A tryptophan, flanked by leucine and methionine on a helix near the C-terminus, was the most distinctive residue of this site. The target was an NYN domain-containing protein from a Marinimicrobia bacterium, possibly one domain of it.

Target sequence: MIRYIVDGHNFIHEVPVYLELLDRNYVECQKTLFRQFQDYTDSKKVAITLIFDGNPPWNPPDESDRLEICFSGSHDEADNLIISLAEKWQRRSIIVVTRDHGIRNAVTAAGCQTMMPTNFYELIRTKKSNRPFSGGIKNKHTLTPEEVREWKELMQSELTKRKTRLNNF

Starting binder: MNMFLLFYLFLDAIERAGGNAARNRRFRRFYRRNRRELFRYAREFDRMSRDPRYRDDARLFRRFYDFFREHLDYYDNQ

Predicted complex (target, then binder):
Amino acid sequence: MIRYIVDGHNFIHEVPVYLELLDRNYVECQKTLFRQFQDYTDSKKVAITLIFDGNPPWNPPDESDRLEICFSGSHDEADNLIISLAEKWQRRSIIVVTRDHGIRNAVTAAGCQTMMPTNFYELIRTKKSNRPFSGGIKNKHTLTPEEVREWKELMQSELTKRKTRLNNF
Amino acid sequence: MNMFLLFYLFLDAIERAGGNAARNRRFRRFYRRNRRELFRYAREFDRMSRDPRYRDDARLFRRFYDFFREHLDYYDNQ
Repeated sequence: MIRYIVDGHNFIHEVPVYLELLDRNYVECQKTLFRQFQDYTDSKKVAITLIFDGNPPWNPPDESDRLEICFSGSHDEADNLIISLAEKWQRRSIIVVTRDHGIRNAVTAAGCQTMMPTNFYELIRTKKSNRPFSGGIKNKHTLTPEEVREWKELMQSELTKRKTRLNNF
Repeated sequence: MNMFLLFYLFLDAIERAGGNAARNRRFRRFYRRNRRELFRYAREFDRMSRDPRYRDDARLFRRFYDFFREHLDYYDNQ
């Protein structure tokens, strides 16, 4: 089974939709990311280890067999935790999701693979649940219900952000 | 109307259509009523993506333009 180890802070800063959420509410940003990863592990036979710095600022739900969230417990220790897990597991089925070249070099040396955060986001965004869109003719312009929901949430988030910052009416 | 609200409502109309929005009567009515404004705001995303004031959001606005313009062109040809 493929396991993704995600550098949570790095992912949030590298993926524009999450960076915008971070600016408003760090806790809600983390919760939204967790929900998206949960949806992905529910639809695909993969595992995710999501890693953040520090102590948990909220109570995550009980871990599933295929999704866990780890807080390093101390400031600036997430990088060391990621590298330690890669060195412990040392398998090509382990994919570390980060842009940080230092982490990428260390985990590759340990025998794991790497992926850019933007590539991982595109992977999880385009993977669909096993609830097919019934009654529709499939074409390149047909949006799935999940895609529509994701874009609606993005527009709502931008509406709220722009009303607060720019008064752009 | 705010541009983000209008595109939210556009997506909501697609969702309510339940699979084939191009043939859905309620979606077609929404589209006809809002067509001019939808295209105008799509062009605003393009302009904002090149505006130095929004440099930190340029990639995001380019992504909005690409997505919404493609779907508007599709529905406009139905």

The starting minibinder had three helices, 78 residues and no reliably modelled pose. All structures and outcomes here were computed, and none was measured. Each mutant was compared with the parent sequence, the best binder up to that point.

## Mutant 1

Once F4L+L5K+Y74L was in the sequence, predicted affinity was lower. The mutations removed aromatic rings from helices 1 and 3 and added a charge to helix 1. Neither sequence docked convincingly, so contacts offered no explanation.

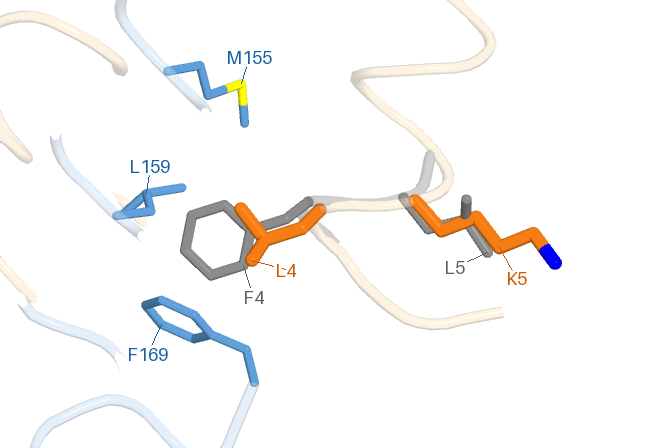
Binder mutations F4L+L5K near target M155, L159 and F169, with old side chains gray, new ones orange and target residues blue. These views use one predicted model apiece and draw its polar contacts as dashes; some don't hold up in repeat predictions, and the text doesn't count them.

## Mutant 2

With L11I+L60F+R63L in place, predicted binding was weaker than the parent's. Helix 1 gained a β-branched residue and helix 3 became more hydrophobic, but the pose remained too uncertain to interpret.

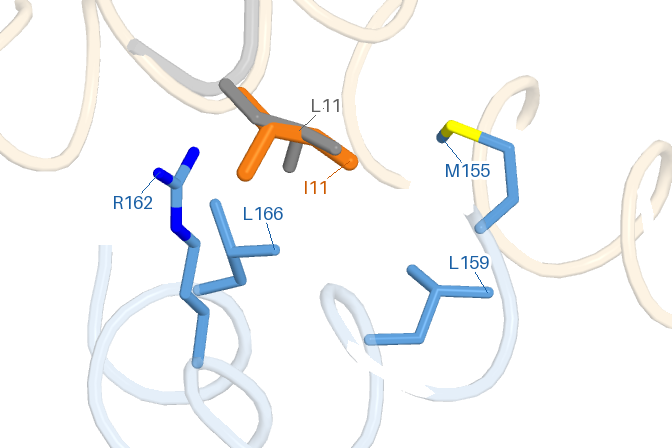
Binder mutation L11I near target M155, L159, R162 and L166.

## Mutant 3

Where I14V+D57K+F64V was made, computed affinity slipped. Two hydrophobic side chains shrank and a helix 3 charge was reversed, again without a dependable pose. The starting binder remained the parent.

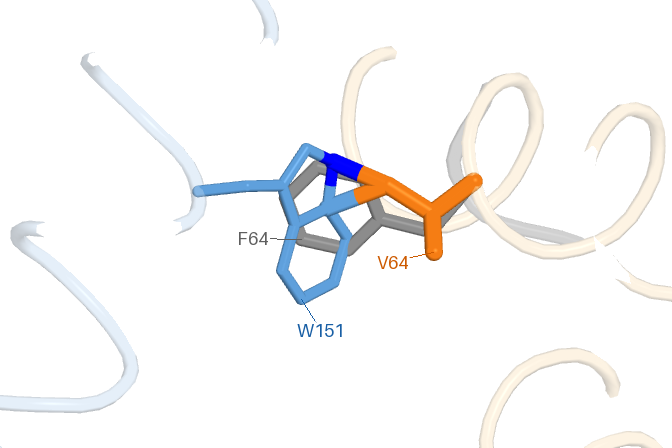
Binder mutation F64V near target W151.

## Mutant 4

Judged against the parent, the predicted hold of D46L+F64Y+H71Q was firmer, and a credible pose emerged. On helix 3, binder Y64 lay against target W151, L154, M155 and E158 and hydrogen-bonded to E158. Tyrosine plausibly suited a hydrophobic patch with an acidic rim.

Binder Q71 touched target L143 and hydrogen-bonded to the backbone of target H141, while L46 on helix 2 made no lasting contact. No mutation could be credited alone, and all three were carried forward.

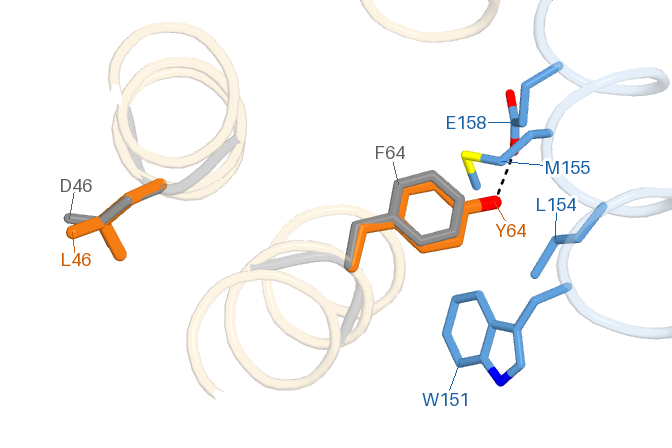
Binder mutations F64Y+D46L, with target W151, L154, M155 and E158.

## Mutant 5

Predicted binding went up with R43D+L60Y+N77G, and the pose moved. Binder position 43 on helix 2 had no stable contact before or after. On helix 3, position 60 lost its glancing contact with target E158 and R162, while G77 grazed target S129. These contacts hardly explained the gain, but the mutant became the parent.

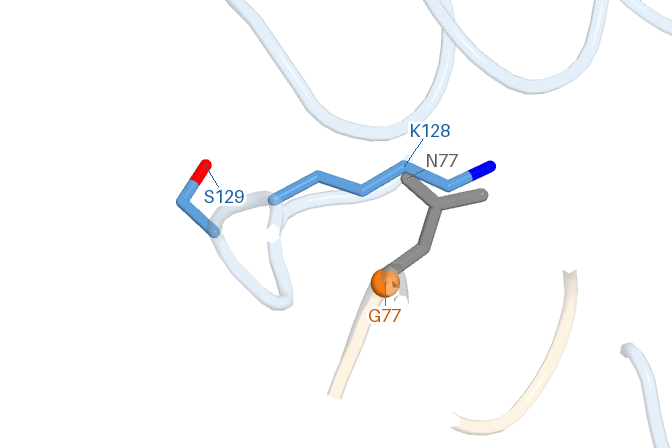
Binder mutation N77G near target K128 and S129.

## Mutant 6

With F68L applied, expected binding was reduced. Binder F68 on helix 3 had rested on target W151 and M155, and leucine left no trustworthy pose. This single mutation suggested that the patch needed a broad aromatic face here, which a smaller aliphatic group could not supply.

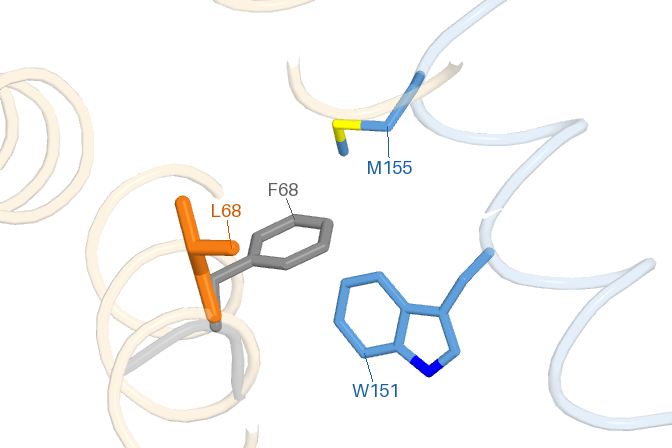
Binder mutation F68L beside target W151 and M155.

## Mutant 7

Once E15D+Y74M was introduced, modelled affinity was lower. Binder D15 on helix 1 retained the glutamate's salt bridge to target K152 and its contact with V148. Binder M74 touched target H141, as the tyrosine had. The pose shifted, but these preserved contacts did not account for the loss, and the parent stood.

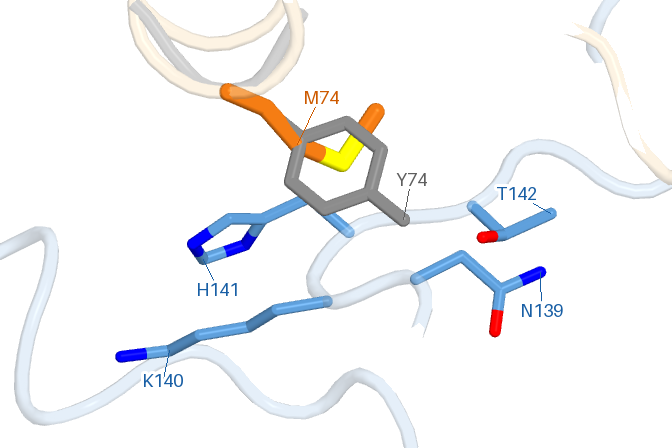
Binder mutation Y74M near target N139, K140, H141 and T142.

## Mutant 8

With F39W+D73R in place, predicted binding was far stronger, and both mutations were kept. On helix 2, binder W39 packed against target H9 and H13, where phenylalanine had found no steady partner.

On helix 3, binder D73 had sat near a like charge, target D39. In the shifted pose, R73 formed a salt bridge with target E14 and a hydrogen bond from its backbone to target R99, despite the nearby positive charge. Binder R32 now paired with target D100 and binder R35 with target D79, while contacts with target H141 were lost. Better charge matching probably contributed.

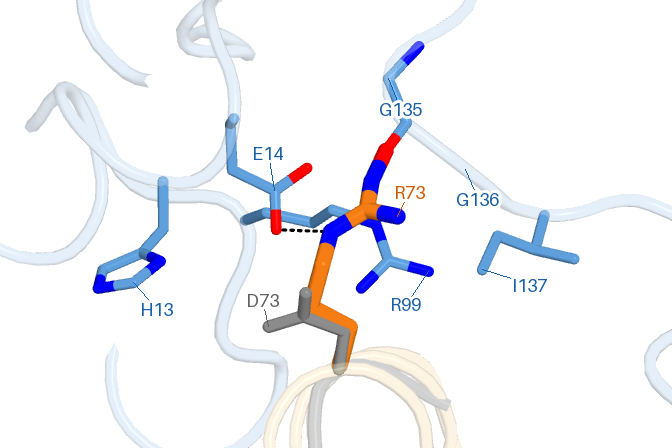
Binder mutation D73R with target H13, E14, R99 and I137.

## Mutant 9

Where F67T was made, computed affinity climbed. On helix 3, phenylalanine had touched target L143 and W151, whereas threonine touched only W151. Binder Q71 gained a hydrogen bond to the backbone of target L143, and binder L11 replaced E15 against target V148. The smaller side chain may have let its neighbours settle closer. This mutant became the parent.

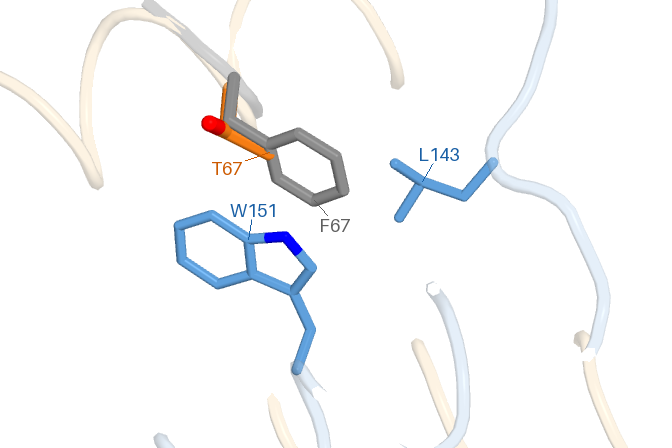
Binder mutation F67T beside target L143 and W151.

## Mutant 10

Against the parent, the predicted hold of R73D was far looser. Binder R73 had engaged target E14, R99 and I137, but aspartate kept none of these contacts. The pose moved, and binder R32 and R35 lost their salt bridges to target D100 and D79. Because W39 remained, this reversal isolated the importance of the arginine, which apparently helped position the wider charged interface.

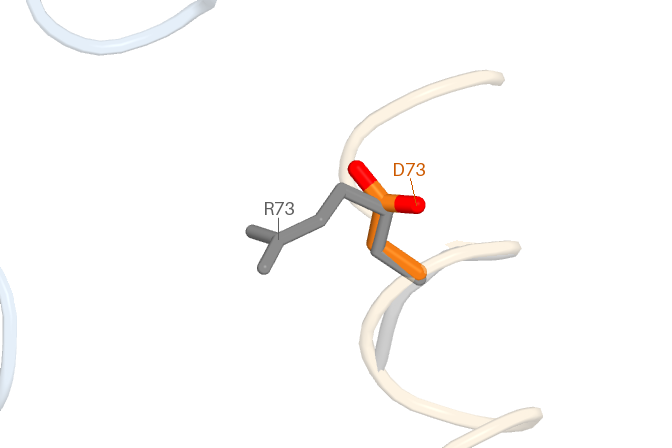
Binder mutation R73D, shown without target residues.

## Mutant 11

Predicted binding went down sharply with D12S+R35Y+Y74R, and no reliable pose survived. In the parent, binder D12 had paired with target K152, binder R35 with target D79 and D100, and binder Y74 had touched target T142. Removing ion pairs from both helices 1 and 2 was a likely cause, though the three effects were inseparable.

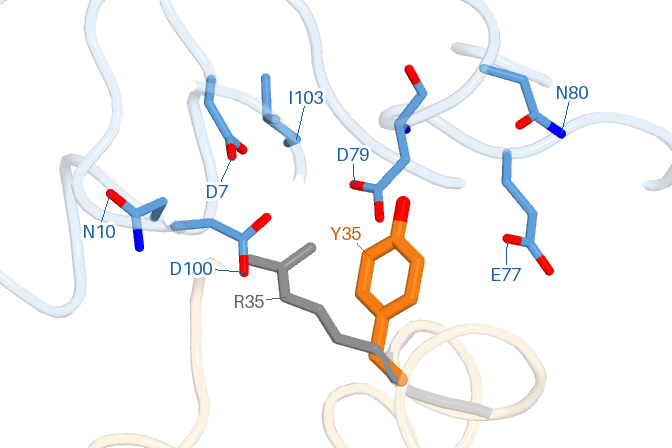
Binder mutation R35Y near target D7, E77, D79 and D100.

## Mutant 12

With F7M+R32A+D76L applied, expected binding was greatly reduced. Binder M7 on helix 1 preserved the contact with target M155, but A32 lost the salt bridge to target D100. Near the end of helix 3, L76 removed a like-charge clash with target D100, yet also lost packing there and a backbone hydrogen bond to target H101. The losses presumably outweighed the relief.

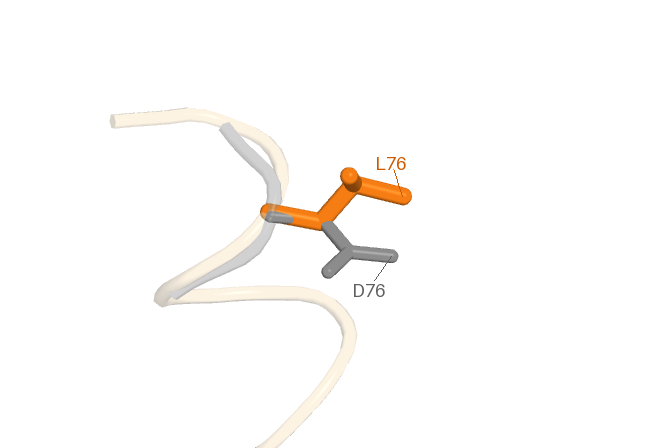
Binder mutation D76L, shown without target residues.

## Mutant 13

Once F4Y+R32Y+Y64M was in the sequence, predicted affinity was much lower. Binder Y4 on helix 1 traded target R162 for M155, and Y32 lost the salt bridge to target D100. Binder M64 still covered target W151, L154 and M155 but no longer reached E158. Binder Y60 took over that hydrogen bond, apparently without making up for the other changes, which included lost salt bridging between binder D57 and target R162.

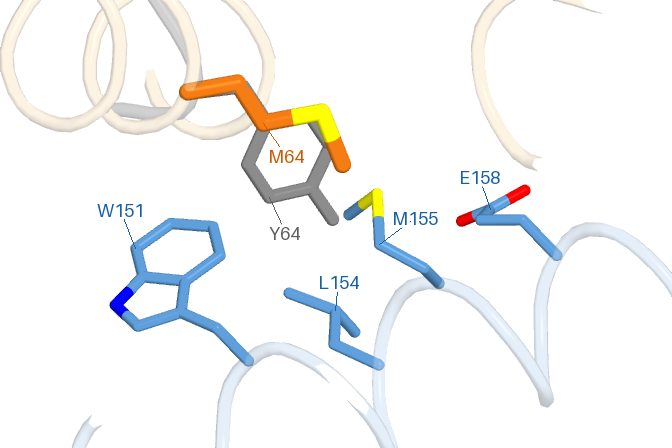
Binder mutation Y64M with target W151, L154, M155 and E158.

## Mutant 14

With Y8D+D12Q in place on helix 1, modelled binding was weaker. Binder Y8 had lain against target K152 and Q156, whereas D8 reached only Q156, adding a hydrogen bond. Binder Q12 merely brushed target K152, where aspartate had formed a salt bridge. The lysine seemed to favor both packing along its chain and an acid at its tip.

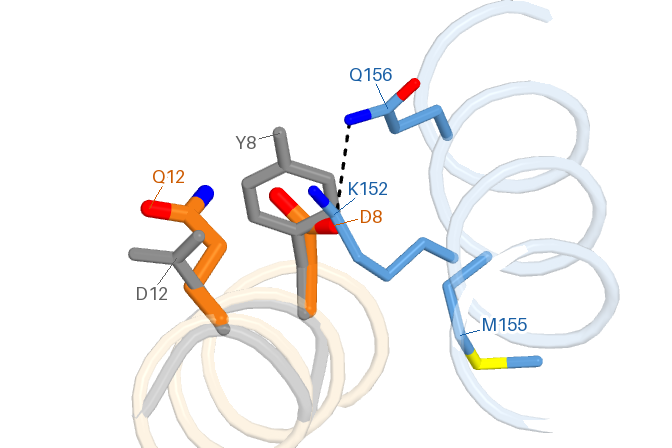
Binder mutations Y8D+D12Q with target K152, M155 and Q156.

## Mutant 15

Where W39Y+Y64N+Q78H was made, computed affinity fell steeply and the pose became unreliable. Binder W39 had covered target H9 and H13, binder Y64 the patch around target W151, and the backbone of terminal Q78 had bonded to target H101. Asparagine was probably too small and polar for that patch, although the other mutations might have contributed.

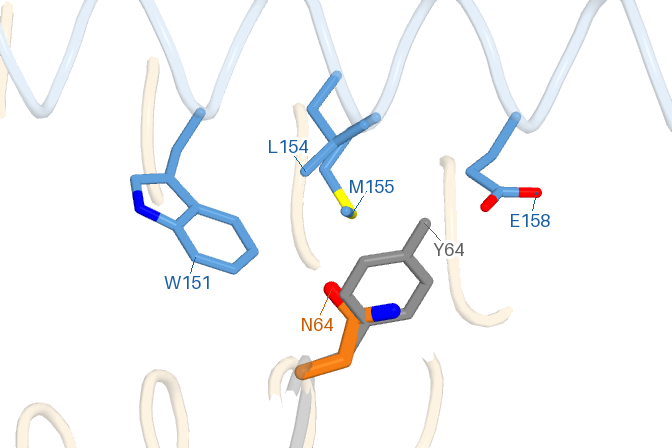
Binder mutation Y64N near target W151, L154, M155 and E158.

## What the target favored

The best design was mutant 9, which had a confidently modelled interface and far stronger predicted binding than the start. It carried F39W+R43D+D46L+L60Y+F64Y+F67T+H71Q+D73R+N77G.

Final binder: MNMFLLFYLFLDAIERAGGNAARNRRFRRFYRRNRRELWRYADEFLRMSRDPRYRDDARYFRRYYDTFREQLRYYDGQ

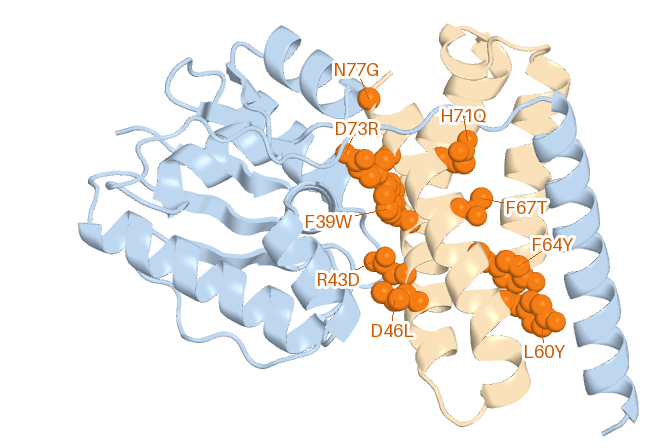
The final complex, with the target pale blue, the binder pale orange and side chains differing from the start as orange spheres.

Single mutations gave the clearest evidence. The predictions favored phenylalanine over leucine at binder position 68, against target W151 and M155, and the smaller threonine over phenylalanine at neighbouring position 67. They strongly favored arginine over aspartate at binder position 73, facing target E14.

Combined mutations and modelled contacts supported the rest less directly. They favored binder Y64 spanning target W151 and E158, and binder W39 against target H9 and H13. Binder R32, R35 and R36 complemented the acidic cluster of target D7, D53, D79 and D100, while binder Y8, D12 and E15 surrounded target K152.

The changes to avoid, on these predictions, were an acid at binder position 73, loss of the aromatic rings at 64 and 68, and neutral replacements for the salt-bridging residues at 12, 32 and 35.